The starting design was a 92-residue minibinder directed against a LysR family transcriptional regulator from Bacillota, of which the sequence below may represent a single domain. All structures and binding outcomes described here came from prediction, and none was measured.

Target sequence: MKVGFKIWLEDDRGNPLVGEGLEQLLEAVAETGSINKAAEQLQMSYRTAWARIRKAEKRLGCLLVSKQVGGAGGGGSRLTKEGYQLLEAFEEFHRAAEEEIGRLFQEYFPHPSQPQD

Starting binder sequence: SENEELARRKLSREEAREALAVAVEAVRARRPDMSDEEIEALARELREAIDRLPFPGGQSVASIRKGMREVARKFDAPEVLHFFKVAVRRMR

Predicted structure:
């Protein structure tokens, strides 16, 4: 048996700000170089993907995605430094939380045994 | 999730160096503002950071990326951490 959980960051009013959905979208943009292709991978419209990114940027006060003009990878979109920093910070935070929650889980739901092999 | 499973995956020193090489090339392709000298310095310092890790029994992807963080910050290249993860994913 193991523990699962979800984690997200909220603004001061309790609205979701950074979570798994935004993380997945930014990762897809980073990998594909295109908001449109990222949206296709996540089965959402280009407009929805764009709106989610813009909303997060407005709430965070920084750009997460910028236009890439004439770069070696072709035209389209790339993450900003802030975009990559956000991805790393959220992933690391989730991992640290997983470790602590795992310790609490063992305390309240001790395993009957470990695999012998 | 797949990211969580990937983070726990253990790599040998050689596997880490291979994934690092791929990640550095991804940075080169996406950072025309970085000179060849800066890219080579980034690569060298990241290899040194990886080589300092205790590899008996392998090192998790999460642990290796943590060891790379200070170098990535120094070179203003946070994307190398992401591309390292991508490179490992493709080694499956």
């Amino acid at each position: 048996m193991k523990v699962g959980f979800k984690i997200w960051l909220e603004d001061d009013r309790g609205n979701p700000l950074v979570g798994e959905g935004l993380e997945q979208l930014l990762e897809a943009v980073a990998e594909t170089g295109s908001i449109n292709k990222a949206a296709e991978q996540l089965q959402m419209s280009y407009r929805t993907a764009w709106a989610r990114i813009r909303k997060a940027e407005k709430r965070l006060g920084c750009l997460l995605v910028s236009k890439q003009v004439g770069g070696a990878g072709g035209g389209g979109s790339r993450l900003t430094k802030e975009g990559y920093q956000l991805l790393e910070a959220f992933e690391e935070f989730h991992r640290a939380a997983e470790e602590e929650i795992g310790r609490l889980f063992q305390e309240y739901f001790p395993h009957p045994s470990q695999p012998q092999d | 999730s797949e990211n969580e499973e990937l983070a726990r995956r253990k790599l040998s020193r050689e596997e880490a160096r291979e994934a690092l090489a791929v990640a550095v090339e991804a940075v080169r392709a996406r950072r025309p503002d970085m000179s060849d000298e800066e890219i080579e310095a980034l690569a060298r310092e990241l290899r040194e950071a990886i080589d300092r890790l205790p590899f008996p029994g392998g090192q998790s992807v999460a642990s290796i990326r943590k060891g790379m963080r200070e170098v990535a910050r120094k070179f203003d290249a946070p994307e190398v951490l992401h591309f390292f993860k991508v490179a490992v994913r493709r080694m499956r």

The binder sat against a helical, glutamate-rich face of the target. On binder helix 5, P78, E79, L81 and H82 covered a patch formed by target A30, K81, Y84, Q85 and E88. Further along, K85 formed salt bridges with target E27 and E91, and R89 with target E31. From helix 4, A62, R65 and R69 met target R95, E91 and E92, respectively, while N3, E4 and R8 of helix 1 reached target E27, H94 and E98. The binder's loop residue D76 paired with target K81.

Each design was compared with the parent sequence, meaning the best design up to that point. Residues belong to the binder unless marked as the target's.

## Design 1: R69->E

The R69->E mutant looked like a step backward in predicted binding. R69 had rested against target E92, and with glutamate in its place the binder could not be positioned reliably. The charge reversal probably introduced repulsion with this acidic part of the target.

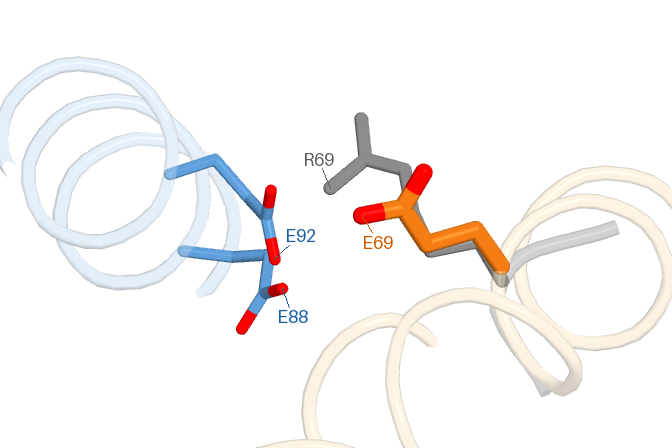
R69->E beside target E88 and E92, with the old side chain in gray, the new one in orange and target residues in blue. In every panel, a dashed line is a polar contact in that particular model; the discussion ignores those that don't recur across predictions.

## Design 2: K85->M

The effect of K85->M was to weaken predicted binding. The lysine had bridged target E27 and E91, and the mutant yielded no dependable model of the complex. Methionine has a similar reach but no charge, which suggests that the positive charge between these carboxylates was what mattered.

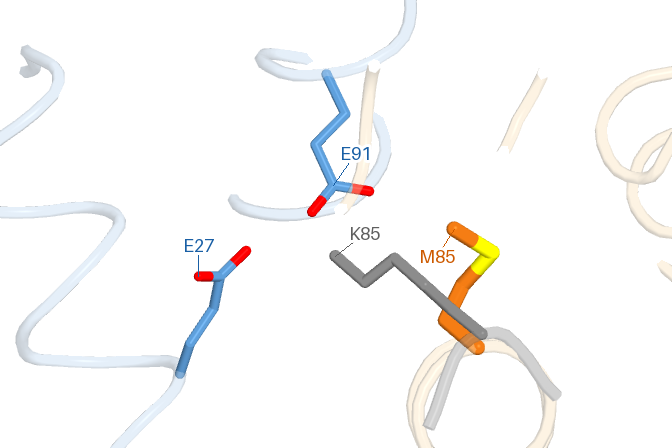
K85->M with target E27 and E91.

## Design 3: F83->I

The F83->I variant was judged inconsequential for predicted binding. F83 had only grazed target A30 and Y84, and isoleucine made no lasting contact. Elsewhere, R30 gained a hydrogen bond to target Y84, while H82 lost its contact with target A30. The phenylalanine apparently had little to lose at the interface, and the parent sequence was retained.

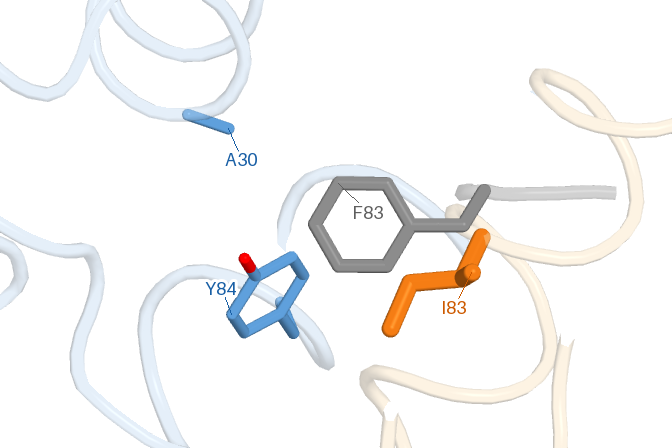
F83->I with target A30 and Y84.

## Design 4: D76->Y

Once D76->Y was introduced, the modelled interaction with the target weakened. D76 had lain against target K81 and formed a salt bridge with it, whereas the mutant had no well-defined binding mode. A bulky ring may be hard to accommodate in this loop, so the result did not establish that the salt bridge itself was needed.

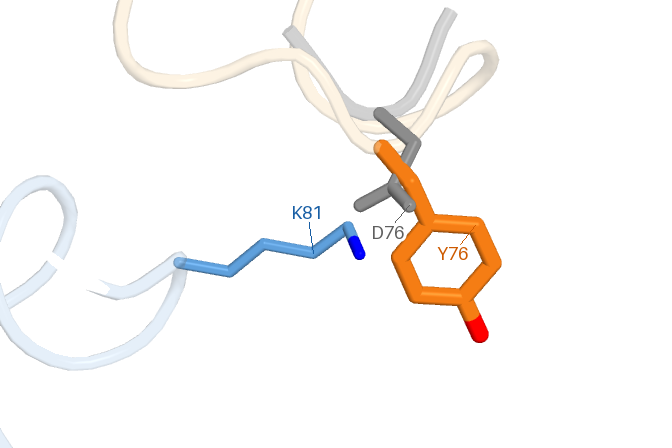
D76->Y with target K81.

## Design 5: F83->W

Swapping in F83->W gave a much stronger predicted binder. Where phenylalanine had hardly reached the target, tryptophan packed against target A30 and E31 and hydrogen-bonded to target Y84. The neighbouring H82 also shifted from target A30 to target E31, gaining packing and a hydrogen bond there.

An indole extends further than a phenyl ring and carries an NH donor, so it plausibly both filled a gap and supplied a polar partner for the tyrosine. This design became the parent sequence.

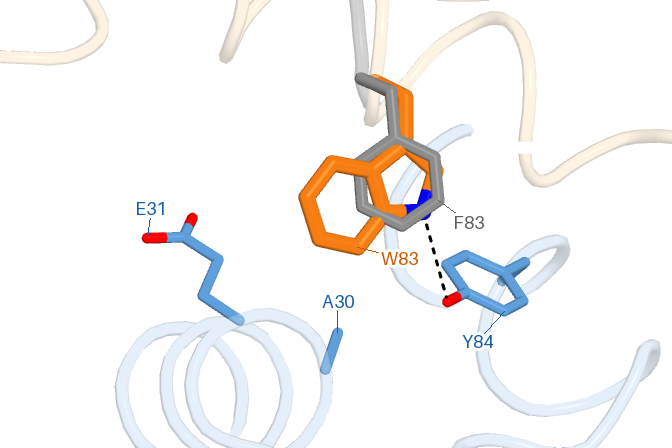
F83->W with target A30, E31 and Y84.

## Design 6: P78->E

The verdict on P78->E was reduced predicted binding. Proline, near the start of helix 5, had nestled against target K81, Y84 and Q85. Glutamate offered only a hydrogen bond to target Q85, and W83 lost its hydrogen bond to target Y84. The compact, rigid proline probably seated this end of the helix in a way that a flexible, charged side chain could not.

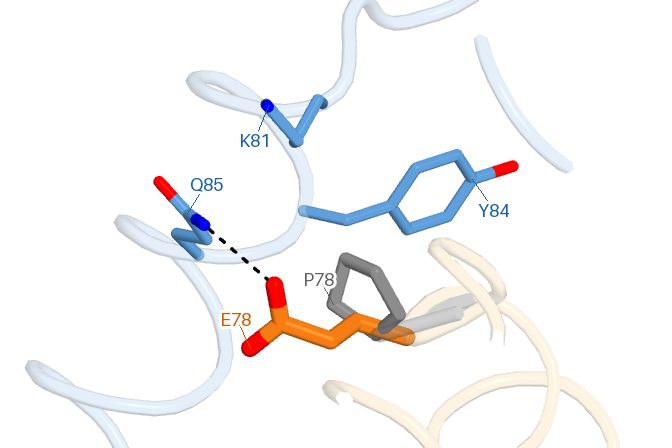
P78->E with target K81, Y84 and Q85.

## Design 7: R31->F

The R31->F mutant looked equivalent to the parent sequence in predicted binding. The loop arginine had been close to the like charge of target K81, whereas phenylalanine lay against target R78 and Y84. Meanwhile, E79 took over the packing and salt bridge with target K81 from D76, which made a backbone hydrogen bond to that lysine instead. These seemingly favorable contacts did not explain the lack of gain, and the mutation was not kept.

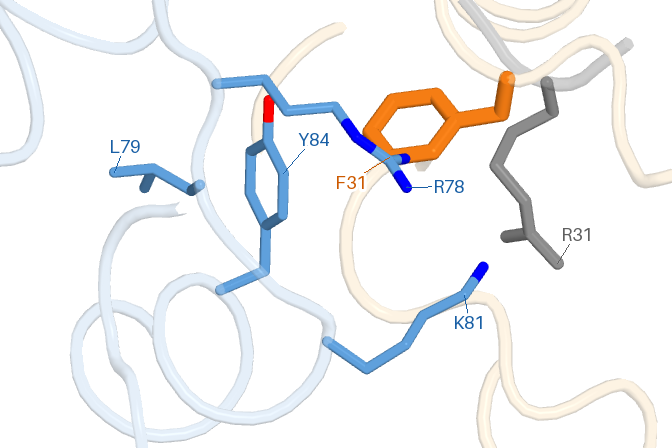
R31->F with target R78, L79, K81 and Y84.

## Design 8: H82->F

What H82->F did was strengthen predicted binding. Histidine had contacted target E27, E31 and Y84, with a hydrogen bond to target E31. Phenylalanine gave up that bond but kept the packing and extended it to target A30 and L87. R90 also gained a salt bridge with target E31.

Despite its acidic rim, this site appeared to reward a nonpolar ring that could cover the target's alanine, leucine and tyrosine. The mutation joined F83->W in the parent sequence.

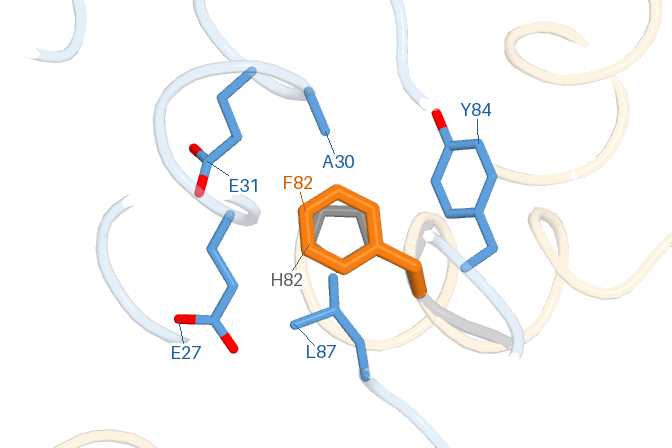
H82->F with target E27, A30, E31, Y84 and L87.

## Design 9: R89->F

The R89->F variant was judged strongly detrimental to predicted binding. The salt bridge from R89 to target E31 disappeared, and phenylalanine found no stable contact in return. Target E31 also lost its packing with W83 and its salt bridge with R90. These wider losses suggested that R89 helped hold the surrounding part of helix 5 against the target.

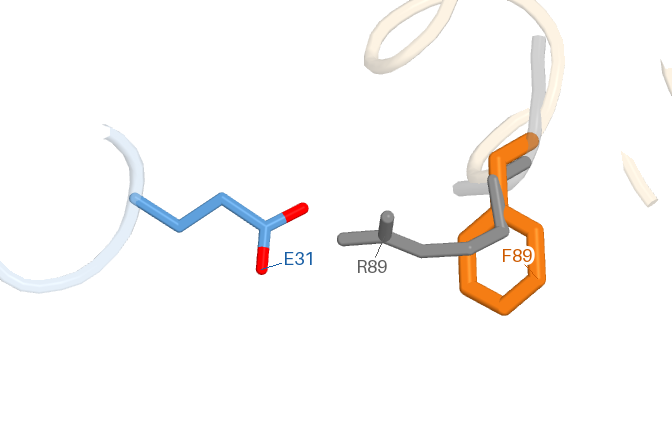
R89->F with target E31.

## Design 10: F82->M

With F82->M introduced, the computed interaction weakened. Methionine still touched target E27, A30 and Y84, but no longer target E31 or L87. Hydrophobicity alone therefore seemed insufficient, and the broad, rigid ring probably filled the site better than a slender, flexible chain.

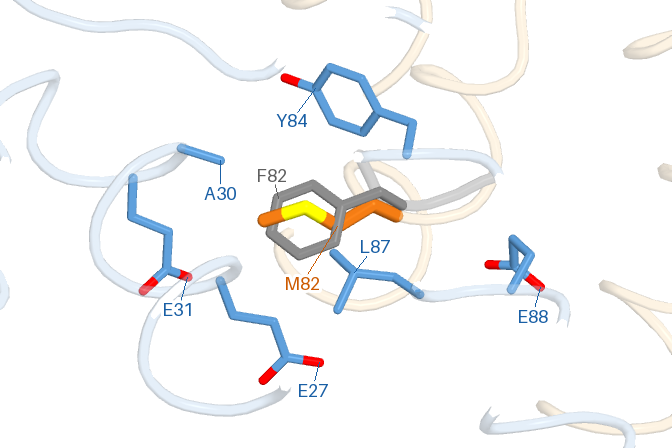
F82->M with target E27, A30, E31, Y84, L87 and E88.

## Design 11: R90->Y

Swapping in R90->Y gave a design predicted to bind much like the parent sequence. The arginine's salt bridge with target E31 was replaced by a glancing tyrosine contact. That bridge appeared dispensable, perhaps because R89 already paired with the same glutamate. The parent sequence kept R90.

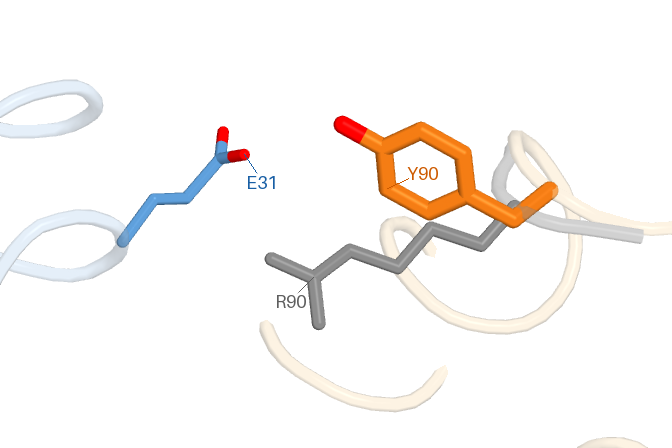
R90->Y with target E31.

## Design 12: D76->G

The verdict on D76->G was essentially unchanged predicted binding. Glycine only brushed target K81, giving up the aspartate's packing and salt bridge, and W83 lost its hydrogen bond to target Y84. The loop's charge pair thus seemed unnecessary, and the value of W83 seemed not to rest on its hydrogen bond alone. The mutation was not carried forward.

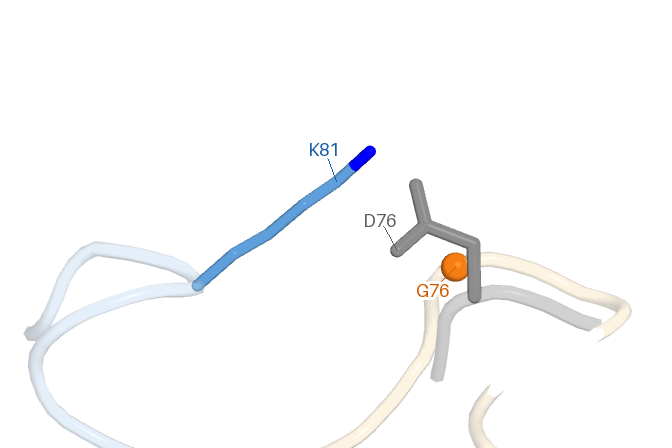
D76->G with target K81.

## Design 13: W83->L

The W83->L mutant looked like a large step backward in predicted binding. Leucine made no persistent contact, forfeiting the packing against target A30 and E31 and the hydrogen bond to target Y84. Like isoleucine earlier, it was presumably too short to span the distance to the target.

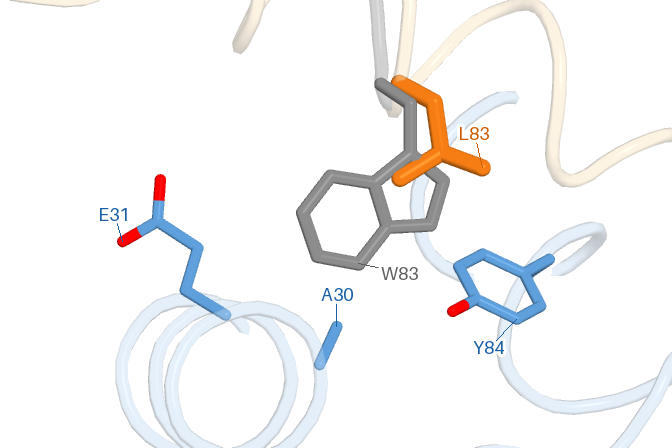
W83->L with target A30, E31 and Y84.

## Design 14: E79->A

The effect of E79->A was to leave predicted binding about as it was. Alanine rested against target Y84 as glutamate had, and R31 no longer lay close to target K81. The contact with the tyrosine probably required only the part of the side chain nearest the backbone. The parent sequence was unchanged.

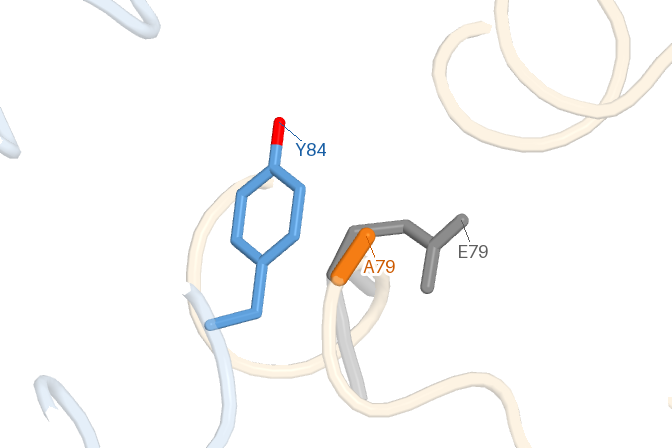
E79->A with target Y84.

## Design 15: D76->S

The D76->S variant was judged neutral for predicted binding and was not adopted. Serine made only marginal contact with target K81, without the aspartate's salt bridge. Since glycine and serine were both tolerated, the earlier penalty for tyrosine most likely arose from its bulk rather than from the missing charge.

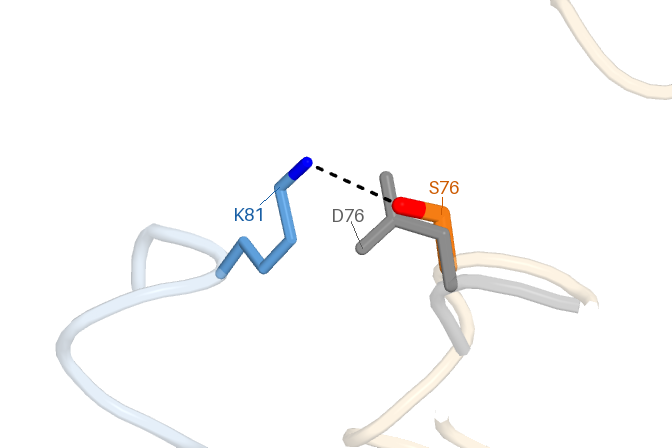
D76->S with target K81.

## Design 16: V86->R

Once V86->R was introduced, the predicted interaction weakened. Arginine preserved the valine's packing against target E31 and added a salt bridge to it, and R31 was no longer near target K81. However, W83 lost its packing with target E31 and its hydrogen bond to target Y84. The long side chain may have crowded the tryptophan, one helical turn away, at a cost that the new charge pair did not repay. V86 was retained.

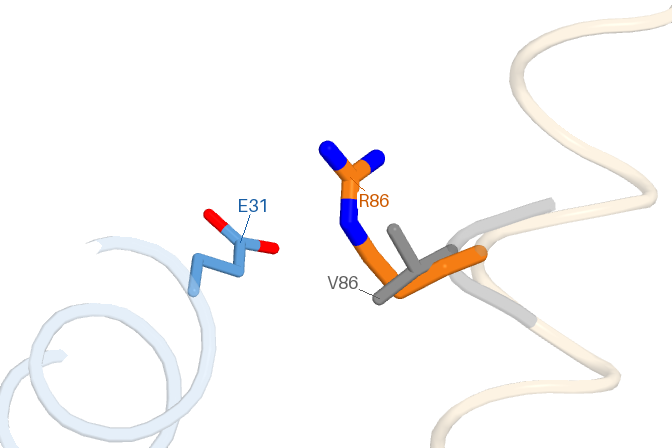
V86->R with target E31.

## The final design and the target's preferences

The best design was design 8, carrying F83->W and H82->F. Its interface was modelled with confidence, and it was predicted to bind far better than the starting design.

Final binder sequence: SENEELARRKLSREEAREALAVAVEAVRARRPDMSDEEIEALARELREAIDRLPFPGGQSVASIRKGMREVARKFDAPEVLFWFKVAVRRMR

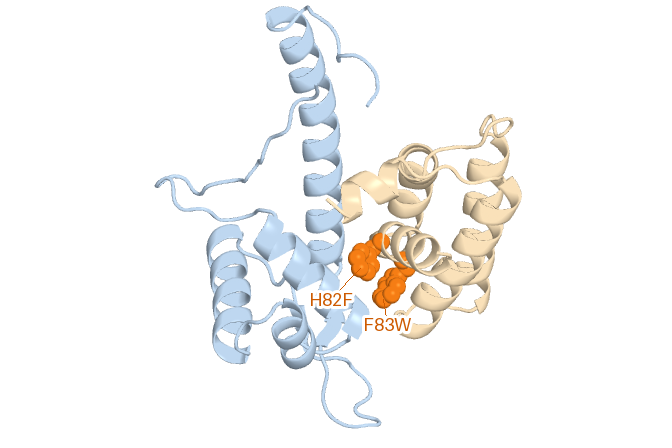
The whole final complex, with the target in pale blue, the binder in pale orange and the side chains from H82->F and F83->W as orange spheres.

The predictions favored an aromatic core on helix 5, set against the patch around target A30, E31, Y84 and L87. Of the residues tried, phenylalanine best suited position 82 and tryptophan position 83, with proline preferred at 78 and the compact valine at 86. Around this core they favored positive charges facing the target's glutamates: R69 toward target E88 and E92, K85 between target E27 and E91, and R89 at target E31. Positions 31, 79 and 90 tolerated the substitutions tried, and position 76 accepted small residues. The contacts from helix 1, A62, R65 and L81 went untested.

The predictions disfavored reversing the charge at 69, removing it at 85 or 89, and replacing the final aromatic residues with aliphatic chains. They also disfavored a bulky ring at 76, glutamate at 78 and arginine at 86, where an added salt bridge came with poorer contact for the neighbouring tryptophan.